The target is a CIA30 family protein from Shewanella.

Target sequence: MINIGQWQIINDTVMGGVSRSQVDTVNRQLHFSGTVSIANNGGFASIKAPISISPVNSTPAVLNPNKPTIKITVKGDGNCYQLRLQTCESIYDSPKNYQSYFTTAANQWQHFYFSHEQFVESYRGQVFPQRPHPNLAALSHIGFLIANQRNQDFHLIIGNIELIDANQTLN

Starting minibinder: VEDLDEMTLSELMERAKSAAKALRKLAKNDGDENAEWLEDPSGMTFGWLLAKIADKEAEEERAQ

The two are predicted to dock like this:
Amino acid sequence: MINIGQWQIINDTVMGGVSRSQVDTVNRQLHFSGTVSIANNGGFASIKAPISISPVNSTPAVLNPNKPTIKITVKGDGNCYQLRLQTCESIYDSPKNYQSYFTTAANQWQHFYFSHEQFVESYRGQVFPQRPHPNLAALSHIGFLIANQRNQDFHLIIGNIELIDANQTLN
Amino acid sequence: VEDLDEMTLSELMERAKSAAKALRKLAKNDGDENAEWLEDPSGMTFGWLLAKIADKEAEEERAQ
């Protein structure tokens, strides 16, 4: 069982950019929408939320908590998005950030599945594919980002976010 | 400009200098509770500019 906290908007305005976005809940679905502009050192819009994983009543020896699959159910607009993760192993370690892309079909509900191997560590826009993949048992934040190096309008509807057993991925 | 692919090498280099200054300003604000997260997404536009500059430099060398 996962718990997702309050979604926070983080746009390129911290760099002086002018992208705008909003996040709203409509009919239990999360709507992430706006306009990305590459003006003024900008070019991204994003949201993030704290996430915690509550143990399900199960034998620990049967499950490997660092290898679940993330399943998202989204309705996109044909744009390419990132699923972003932040992990924190302990209070003594700096958080680590990771990204994986998914490309939506316009106006179509889709499922996307992300194993931990599909994420690459990132820092300040650079990726480090030789570094270890995320430990999903240490997941602290989840986010969505759009940045395609061009001006664009966007709308992503997020219907569900799940952690599922890696051995139970259907079709 | 609607797309970074439309920018010339000179334009990309000037923009990269501006982006580097903005990143240095954000780094001076260390201690903000969100500073680490802000730096990660904010740096992506600088990374793009560096990659585009390298691509444009390679193109110009091949075209000489």
């Amino acid at each position: 069982m996962i718990n997702i906290g309050q979604w926070q908007i983080i746009n390129d305005t911290v760099m002086g950019g002018v992208s705008r976005s909003q996040v709203d809940t409509v009919n239990r679905q999360l709507h992430f929408s706006g306009t990305v502009s590459i003006a003024n050192n900008g070019g991204f819009a994003s949201i993030k939320a704290p996430i915690s994983i509550s143990p399900v009543n199960s034998t620990p020896a049967v499950l490997n908590p660092n290898k679940p699959t993330i399943k998202i159910t989204v309705k996109g607009d044909g744009n390419c998005y990132q699923l972003r993760l932040q992990t924190c192993e302990s209070i003594y370690d700096s958080p680590k950030n990771y990204q994986s892309y998914f490309t939506t079909a316009a106006n179509q509900w889709q499922h996307f599945y992300f194993s931990h191997e599909q994420f690459v560590e990132s820092y300040r826009g650079q990726v480090f594919p030789q570094r270890p993949h995320p430990n999903l048992a240490a997941l602290s934040h989840i986010g969505f980002l759009i940045a395609n190096q061009r001006n664009q309008d966007f709308h992503l509807i997020i219907g569900n976010i799940e952690l599922i057993d890696a051995n139970q991925t259907l079709n | 400009v609607e797309d970074l692919d439309e920018m010339t090498l000179s334009e990309l280099m000037e923009r990269a200098k501006s982006a580097a200054k903005a990143l240095r300003k954000l780094a001076k604000n260390d201690g903000d509770e969100n500073a680490e997260w802000l730096e990660d997404p904010s740096g992506m536009t600088f990374g793009w500019l560096l990659a585009k500059i390298a691509d444009k430099e390679a193109e110009e060398e091949r075209a000489q």

Every structure here is computed, and every verdict on binding comes from a prediction of the interface rather than a measurement.

The first step combines L26S and E36R, and the variant is predicted to associate with the target far less readily than the starting design. The binder's L26, in helix 1, rests against the target's V14, while E36, in helix 2, lies against the target's P95. Serine gives up a greasy contact and arginine reverses a charge. The variant has no reliable docked position, and either change could be responsible.

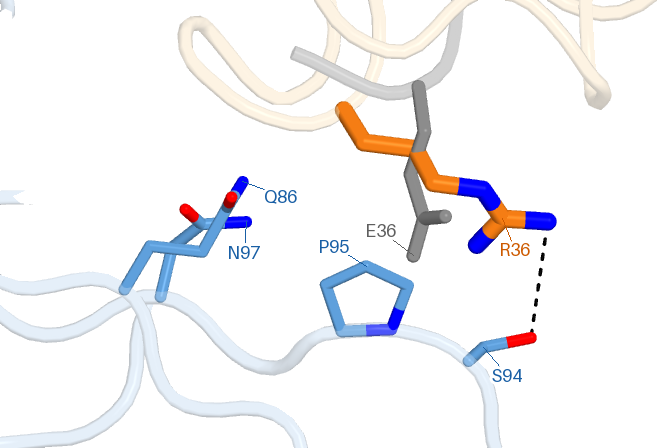
E36R near the target's Q86, P95 and N97, with the old side chain gray, the new one orange and target residues blue. Each close-up shows one of several predicted models, with close polar atoms joined by dashes; the text counts only contacts that most of the models share.

Next, L4F is compared with the unchanged parent sequence. Its predicted binding is far worse. L4 sits in the binder's opening loop, touching the target's I38 and Q149 and making a backbone hydrogen bond with the latter. With phenylalanine there, no convincing complex emerges. Both residues are hydrophobic, so the likely trouble is the larger, more rigid ring.

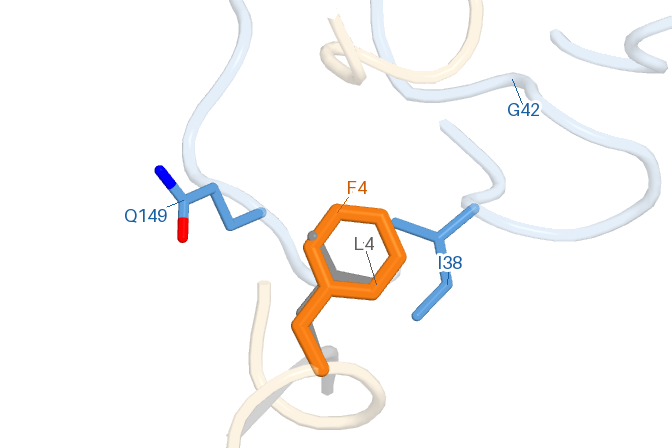
L4F laid onto the parent's pose, beside the target's I38, G42 and Q149.

Should R15I and E36R be adopted, the target is expected to be held far more weakly. The binder's R15 reaches from helix 1 to hydrogen bond with the backbone of the target's I38, which an isoleucine side chain cannot do. The model finds no dependable placement. E36R has now appeared in two losing pairs, making it a suspect, though it has not been tested alone.

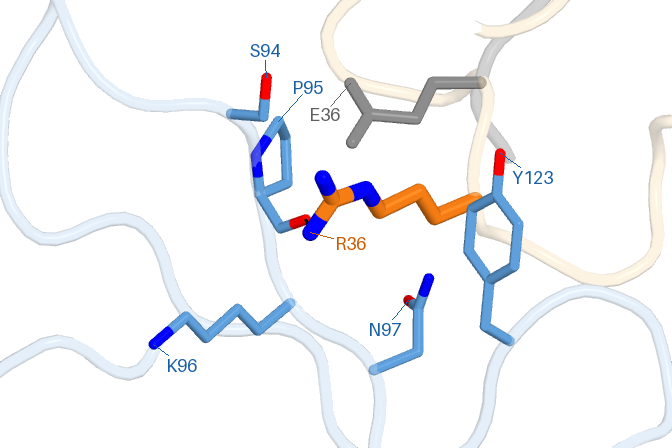
E36R among the target's S94, P95, N97 and Y123.

With A19E and E36P, the binder is predicted to associate far less readily than the parent sequence. A19 brings a small methyl group up to the target's N41, where glutamate adds bulk and charge. Proline at binder position 36 removes a backbone hydrogen bond donor and could distort helix 2 beside the target's P95. The docking is too uncertain to separate these explanations.

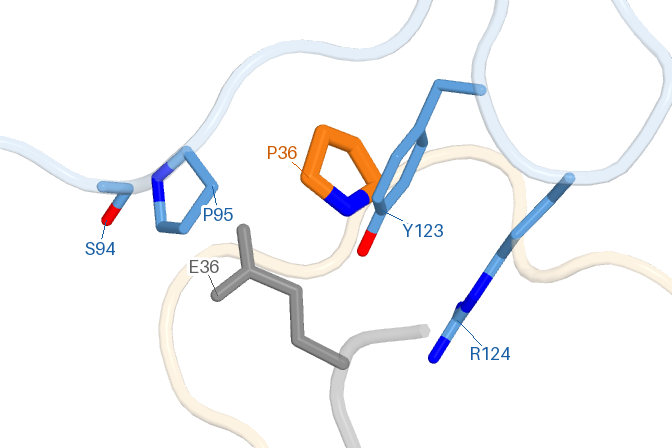
E36P laid onto the parent's pose, near the target's P95, Y123 and R124.

The following step pairs L38I with M44Q, both in helix 2. Binding is computed to be far worse. In the parent sequence, L38 meets the target's V14 and M44 meets its L145. Isoleucine branches closer to the backbone than leucine, and glutamine makes a nonpolar contact polar. Either might upset the fit, but there is no trustworthy pose to inspect.

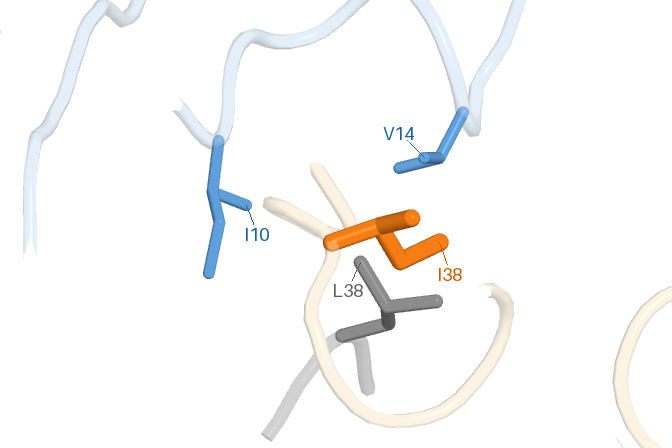
L38I laid onto the parent's pose, next to the target's I10 and V14.

With R15Q and G47Q in place, the modelled hold on the target is tighter. The binder's Q15 still hydrogen bonds to target backbone, now at N41 instead of I38, so a shorter, neutral donor can serve here. G47 had no lasting contact, whereas Q47 extends from helix 2 to the target's G125 and Q126. Glutamine also suits a helix better than glycine does. The credit cannot be divided, and both changes enter the parent sequence.

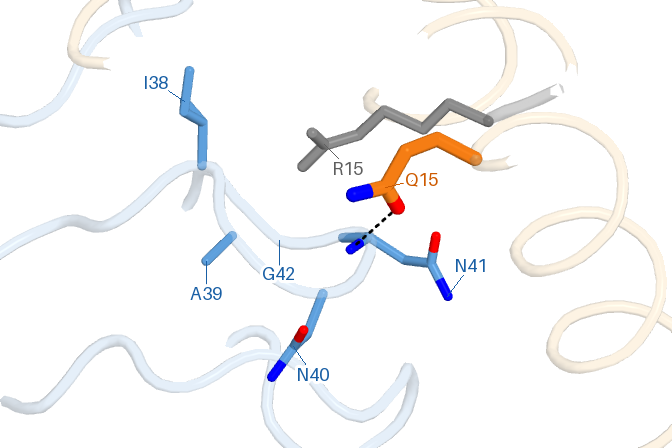
R15Q beside the target loop running from I38 to G42.

A variant carrying A22I, T45N and W48N is predicted to associate far less readily than this new parent sequence. The binder's A22 touches the target's M15, T45 lies on its G42 and hydrogen bonds to its N41 backbone, and W48 covers its G43, A147 and Q149. Asparagine cannot replace the broad face of tryptophan, and isoleucine may crowd the methionine. These remain guesses, since the variant never settles into a credible pose.

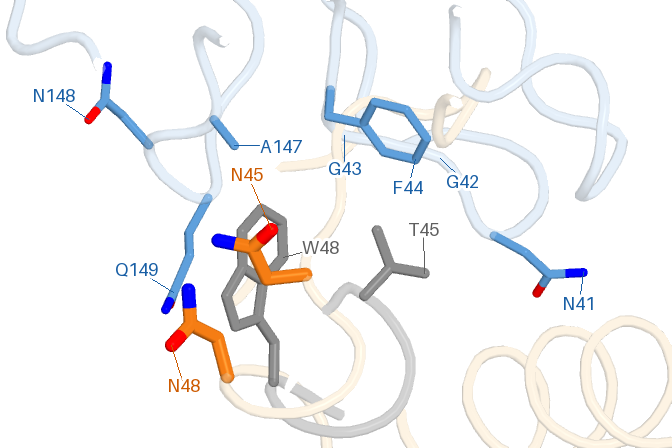
T45N and W48N laid onto the parent's pose, near the target's G42, G43, A147 and Q149.

E2Y and L38R are then assessed together. Their predicted binding is far worse. The binder's E2 both touches and hydrogen bonds to the target's N151, and L38 in this parent sequence leans on the target's I10. Arginine would bring a charge to that hydrophobic patch, a plausible cost, although the tyrosine may also contribute. No clear binding arrangement is found.

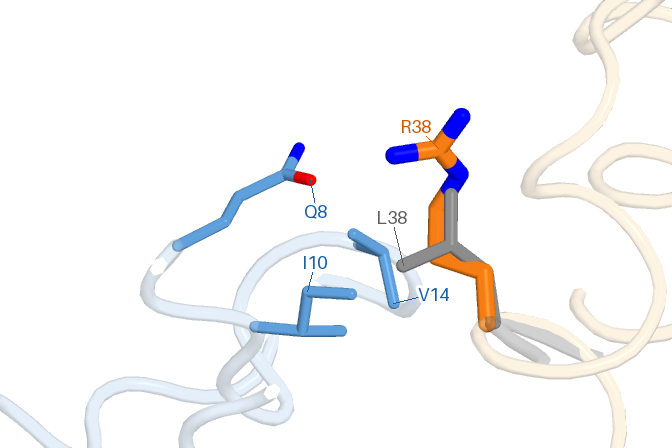
L38R beside the target's Q8, I10 and V14.

Should N34D be adopted, the target is expected to be held far more weakly. N34, in the loop before the binder's helix 2, hydrogen bonds to the target's K48. An aspartate next to a lysine sounds attractive, yet the model can no longer place the binder with confidence. The amide's ability to donate hydrogen bonds may matter, or the target's nearby D93 may repel the new charge.

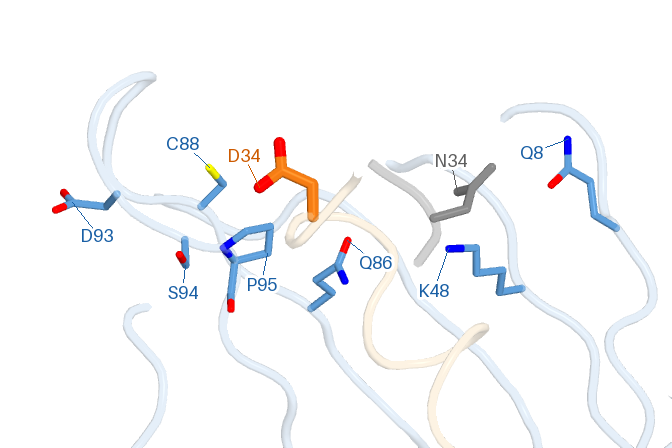
N34D laid onto the parent's pose, near the target's Q8, K48 and D93.

The P41A variant is predicted to associate far more readily than the parent sequence. Proline and alanine at this binder position both sit against the target's F44, so the local contact explains little. Alanine restores a backbone NH and may let helix 2 take a better shape. Elsewhere, the binder's Q15 now touches the target's N41 and hydrogen bonds to the I38 backbone, and N34 gains a hydrogen bond to the target's Q8. The binder's T45 loses its bond to the N41 backbone. P41A is carried forward.

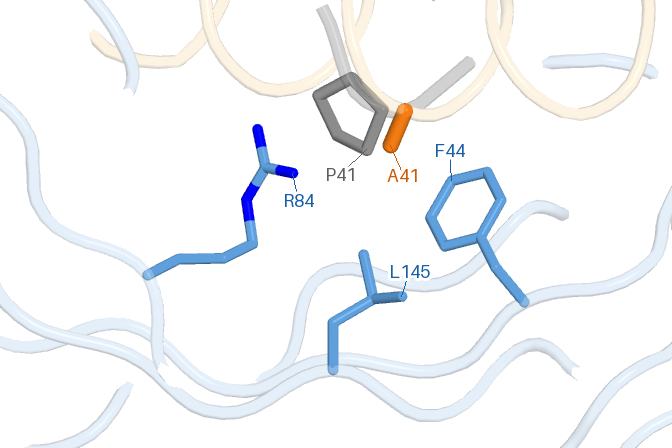
P41A with the target's F44, R84 and L145.

The next step brings L4H, A41G and Q47E. Binding is computed to be far worse. The binder's H4 keeps the contact with the target's I38 but loses both the packing and the backbone bond with Q149. G41, lacking a methyl group, only grazes the target's F44. E47 hydrogen bonds to the target's Q126 but leaves G125, while the binder's D40 slips off the target's N97. The lost packing probably outweighs the additions, which include the binder's M44 reaching the target's A147.

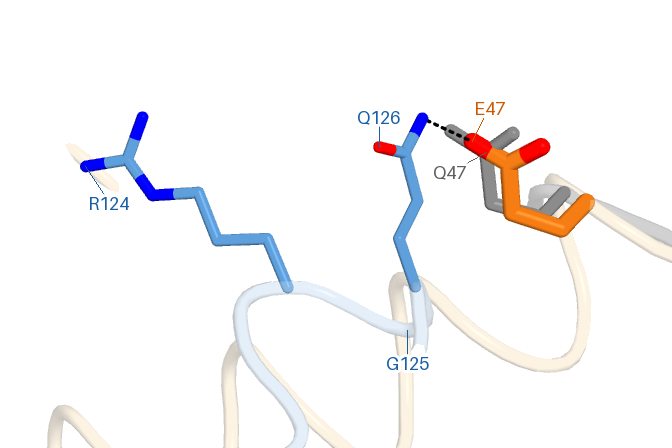
Q47E beside the target's R124, G125 and Q126.

With D40N and M44F, the expected grip on the target is far weaker. The binder's D40 forms a salt bridge with the target's R84 and hydrogen bonds to S122 and the backbone from Y123 to G125. Neutral N40 keeps part of this network but loses the charge pairing and the bonds to R124 and G125. F44 on the binder reaches the target's A147, where methionine made only glancing contact. The binder's E36 and Q47 also lose their contacts with the target's N97 and G125, respectively. The weakened network is the likelier cause, though the pair cannot prove it.

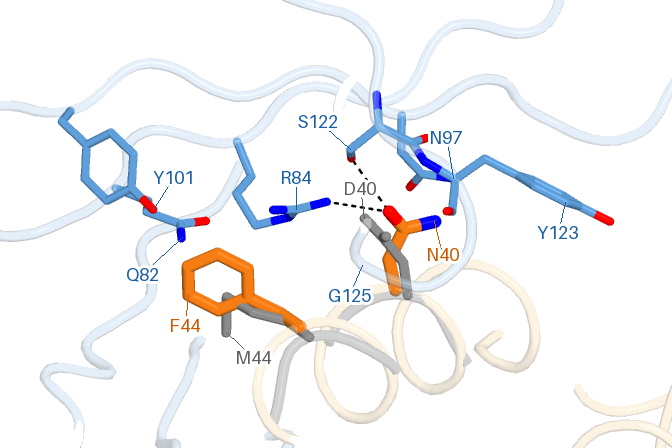
D40N and M44F among the target's Q82, R84, S122, Y123 and G125.

Combining L23G, S42L and M44S gives a binder predicted to associate far less readily. Glycine removes L23's contact with the target's M15 and may loosen helix 1, and the binder's S18 loses its hydrogen bond to the target's N41. L42 keeps the serine's contact with M15 and adds the target's F44, while S44 merely brushes the target's G125. Whatever the new leucine offers, it does not rescue the combination.

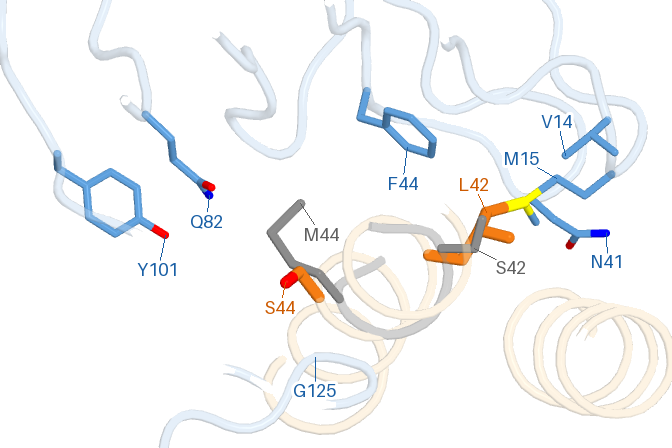
S42L and M44S near the target's M15, F44, Q82 and G125.

E39R is weighed against the parent sequence on its own. Its predicted binding is about the same. The binder's E39 forms a salt bridge with the target's R124, and R39 instead lies against that residue, putting two positive charges close together. The bridge apparently contributes little, or the packing makes up for it. The parent sequence keeps its glutamate.

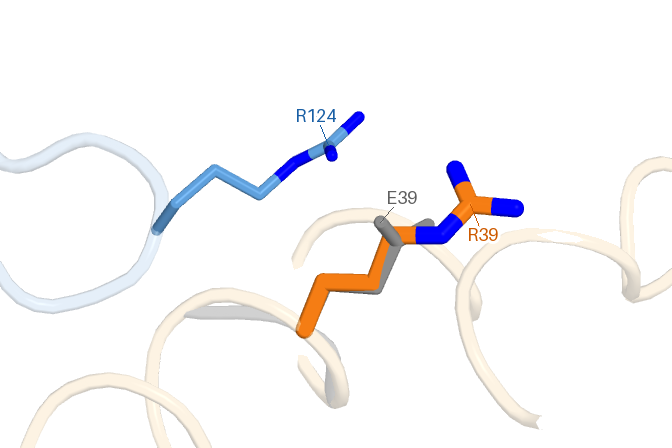
E39R next to the target's R124.

Should Q15N, A19M and W48Q be adopted, the modelled hold becomes far weaker, with no dependable pose. The binder's Q15 and A19 both meet the target's N41, and a shorter asparagine may fall short of the I38 backbone that Q15 bonds to. Glutamine at binder position 48 removes the ring covering the target's A147 and Q149. Both replacements of W48 have fared badly, each in the company of other changes.

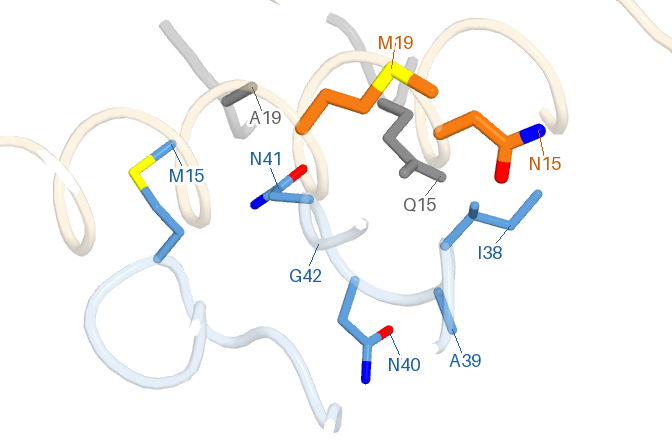
Q15N and A19M laid onto the parent's pose, near the target's M15, I38 and N41.

The variant with V1P, D3S and T45V is predicted to associate more readily than the parent sequence. The binder's P1 preserves a backbone hydrogen bond to the target's N151, and S3 rests on the target's R150 as aspartate did. V45 touches the target's G42 as well as the G43 that threonine covered. Threonine's hydrogen bond had already gone with P41A, so a methyl may suit this spot better than a hydroxyl. None of the changes is isolated, and all three join the parent sequence.

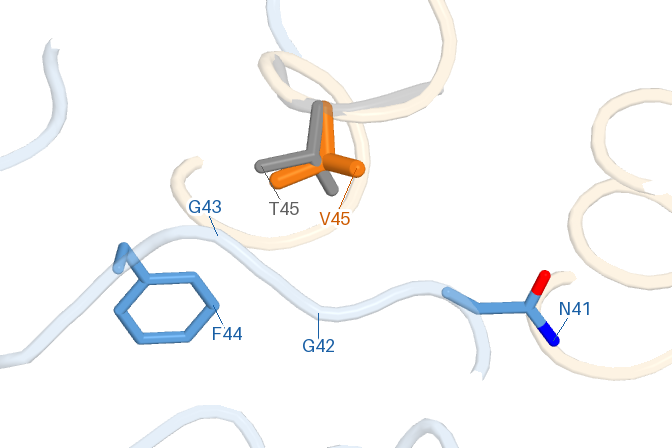
T45V against the target loop from N41 to F44.

A19M, L38A and M44N are tested as a set. Binding is computed to be about equivalent. The binder's M19 still meets the target's N41, and A38 keeps the target's V14 but gives up I10. N44 replaces methionine's faint contacts with hydrogen bonds to the target's Q82, R84, S122 and G125 backbone. The binder's E33 and W37 gain contacts while P1, L4 and Q15 lose some, so gains and losses may cancel. The parent sequence stays as it is.

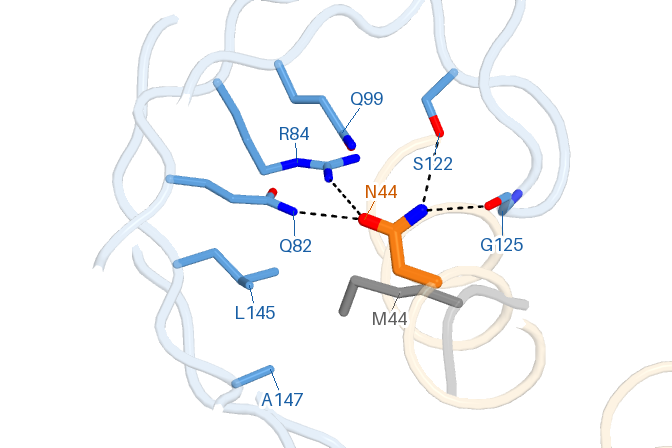
M44N among the target's Q82, R84, S122 and G125.

The best design therefore carries V1P, D3S, R15Q, P41A, T45V and G47Q. Its modelled interface is confident, and it is predicted to bind far better than the start.

Final sequence: PESLDEMTLSELMEQAKSAAKALRKLAKNDGDENAEWLEDASGMVFQWLLAKIADKEAEEERAQ

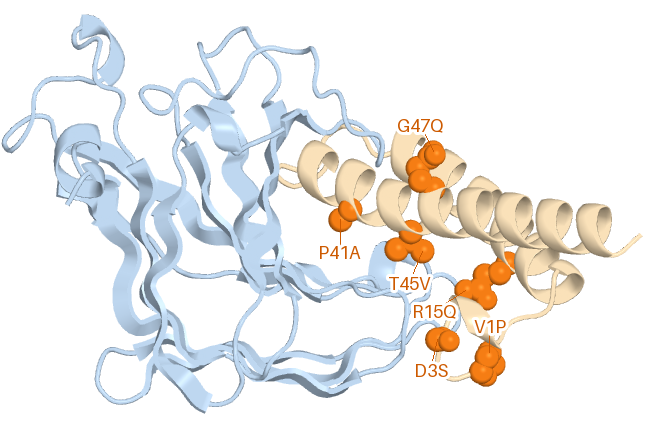
The whole final complex, with the target pale blue, the binder pale orange and side chains that differ from the start as orange spheres.

For this target, the predictions most clearly favor three binder residues, each supported by a single change: alanine over proline at 41, against the target's F44; leucine over phenylalanine at 4, by the target's I38 and Q149; and asparagine over aspartate at 34, by the target's Q8 and K48.

Evidence from combined changes is less certain. It favors an aspartate at binder position 40 facing the target's R84, tryptophan at 48 over the target's A147 and Q149, glutamines at 15 and 47, and valine at 45 against the target's G42 and G43. The target's I10, V14 and M15 appear to want nonpolar cover, supplied in the best design by L23, L26, W37 and L38. Binder position 39 accepts either charge, and 19, 38 and 44 have some latitude when changed together. The predictions argue for caution with glycine in the contacting helices, arginine or proline at 36, and any charge pushed into the hydrophobic patch.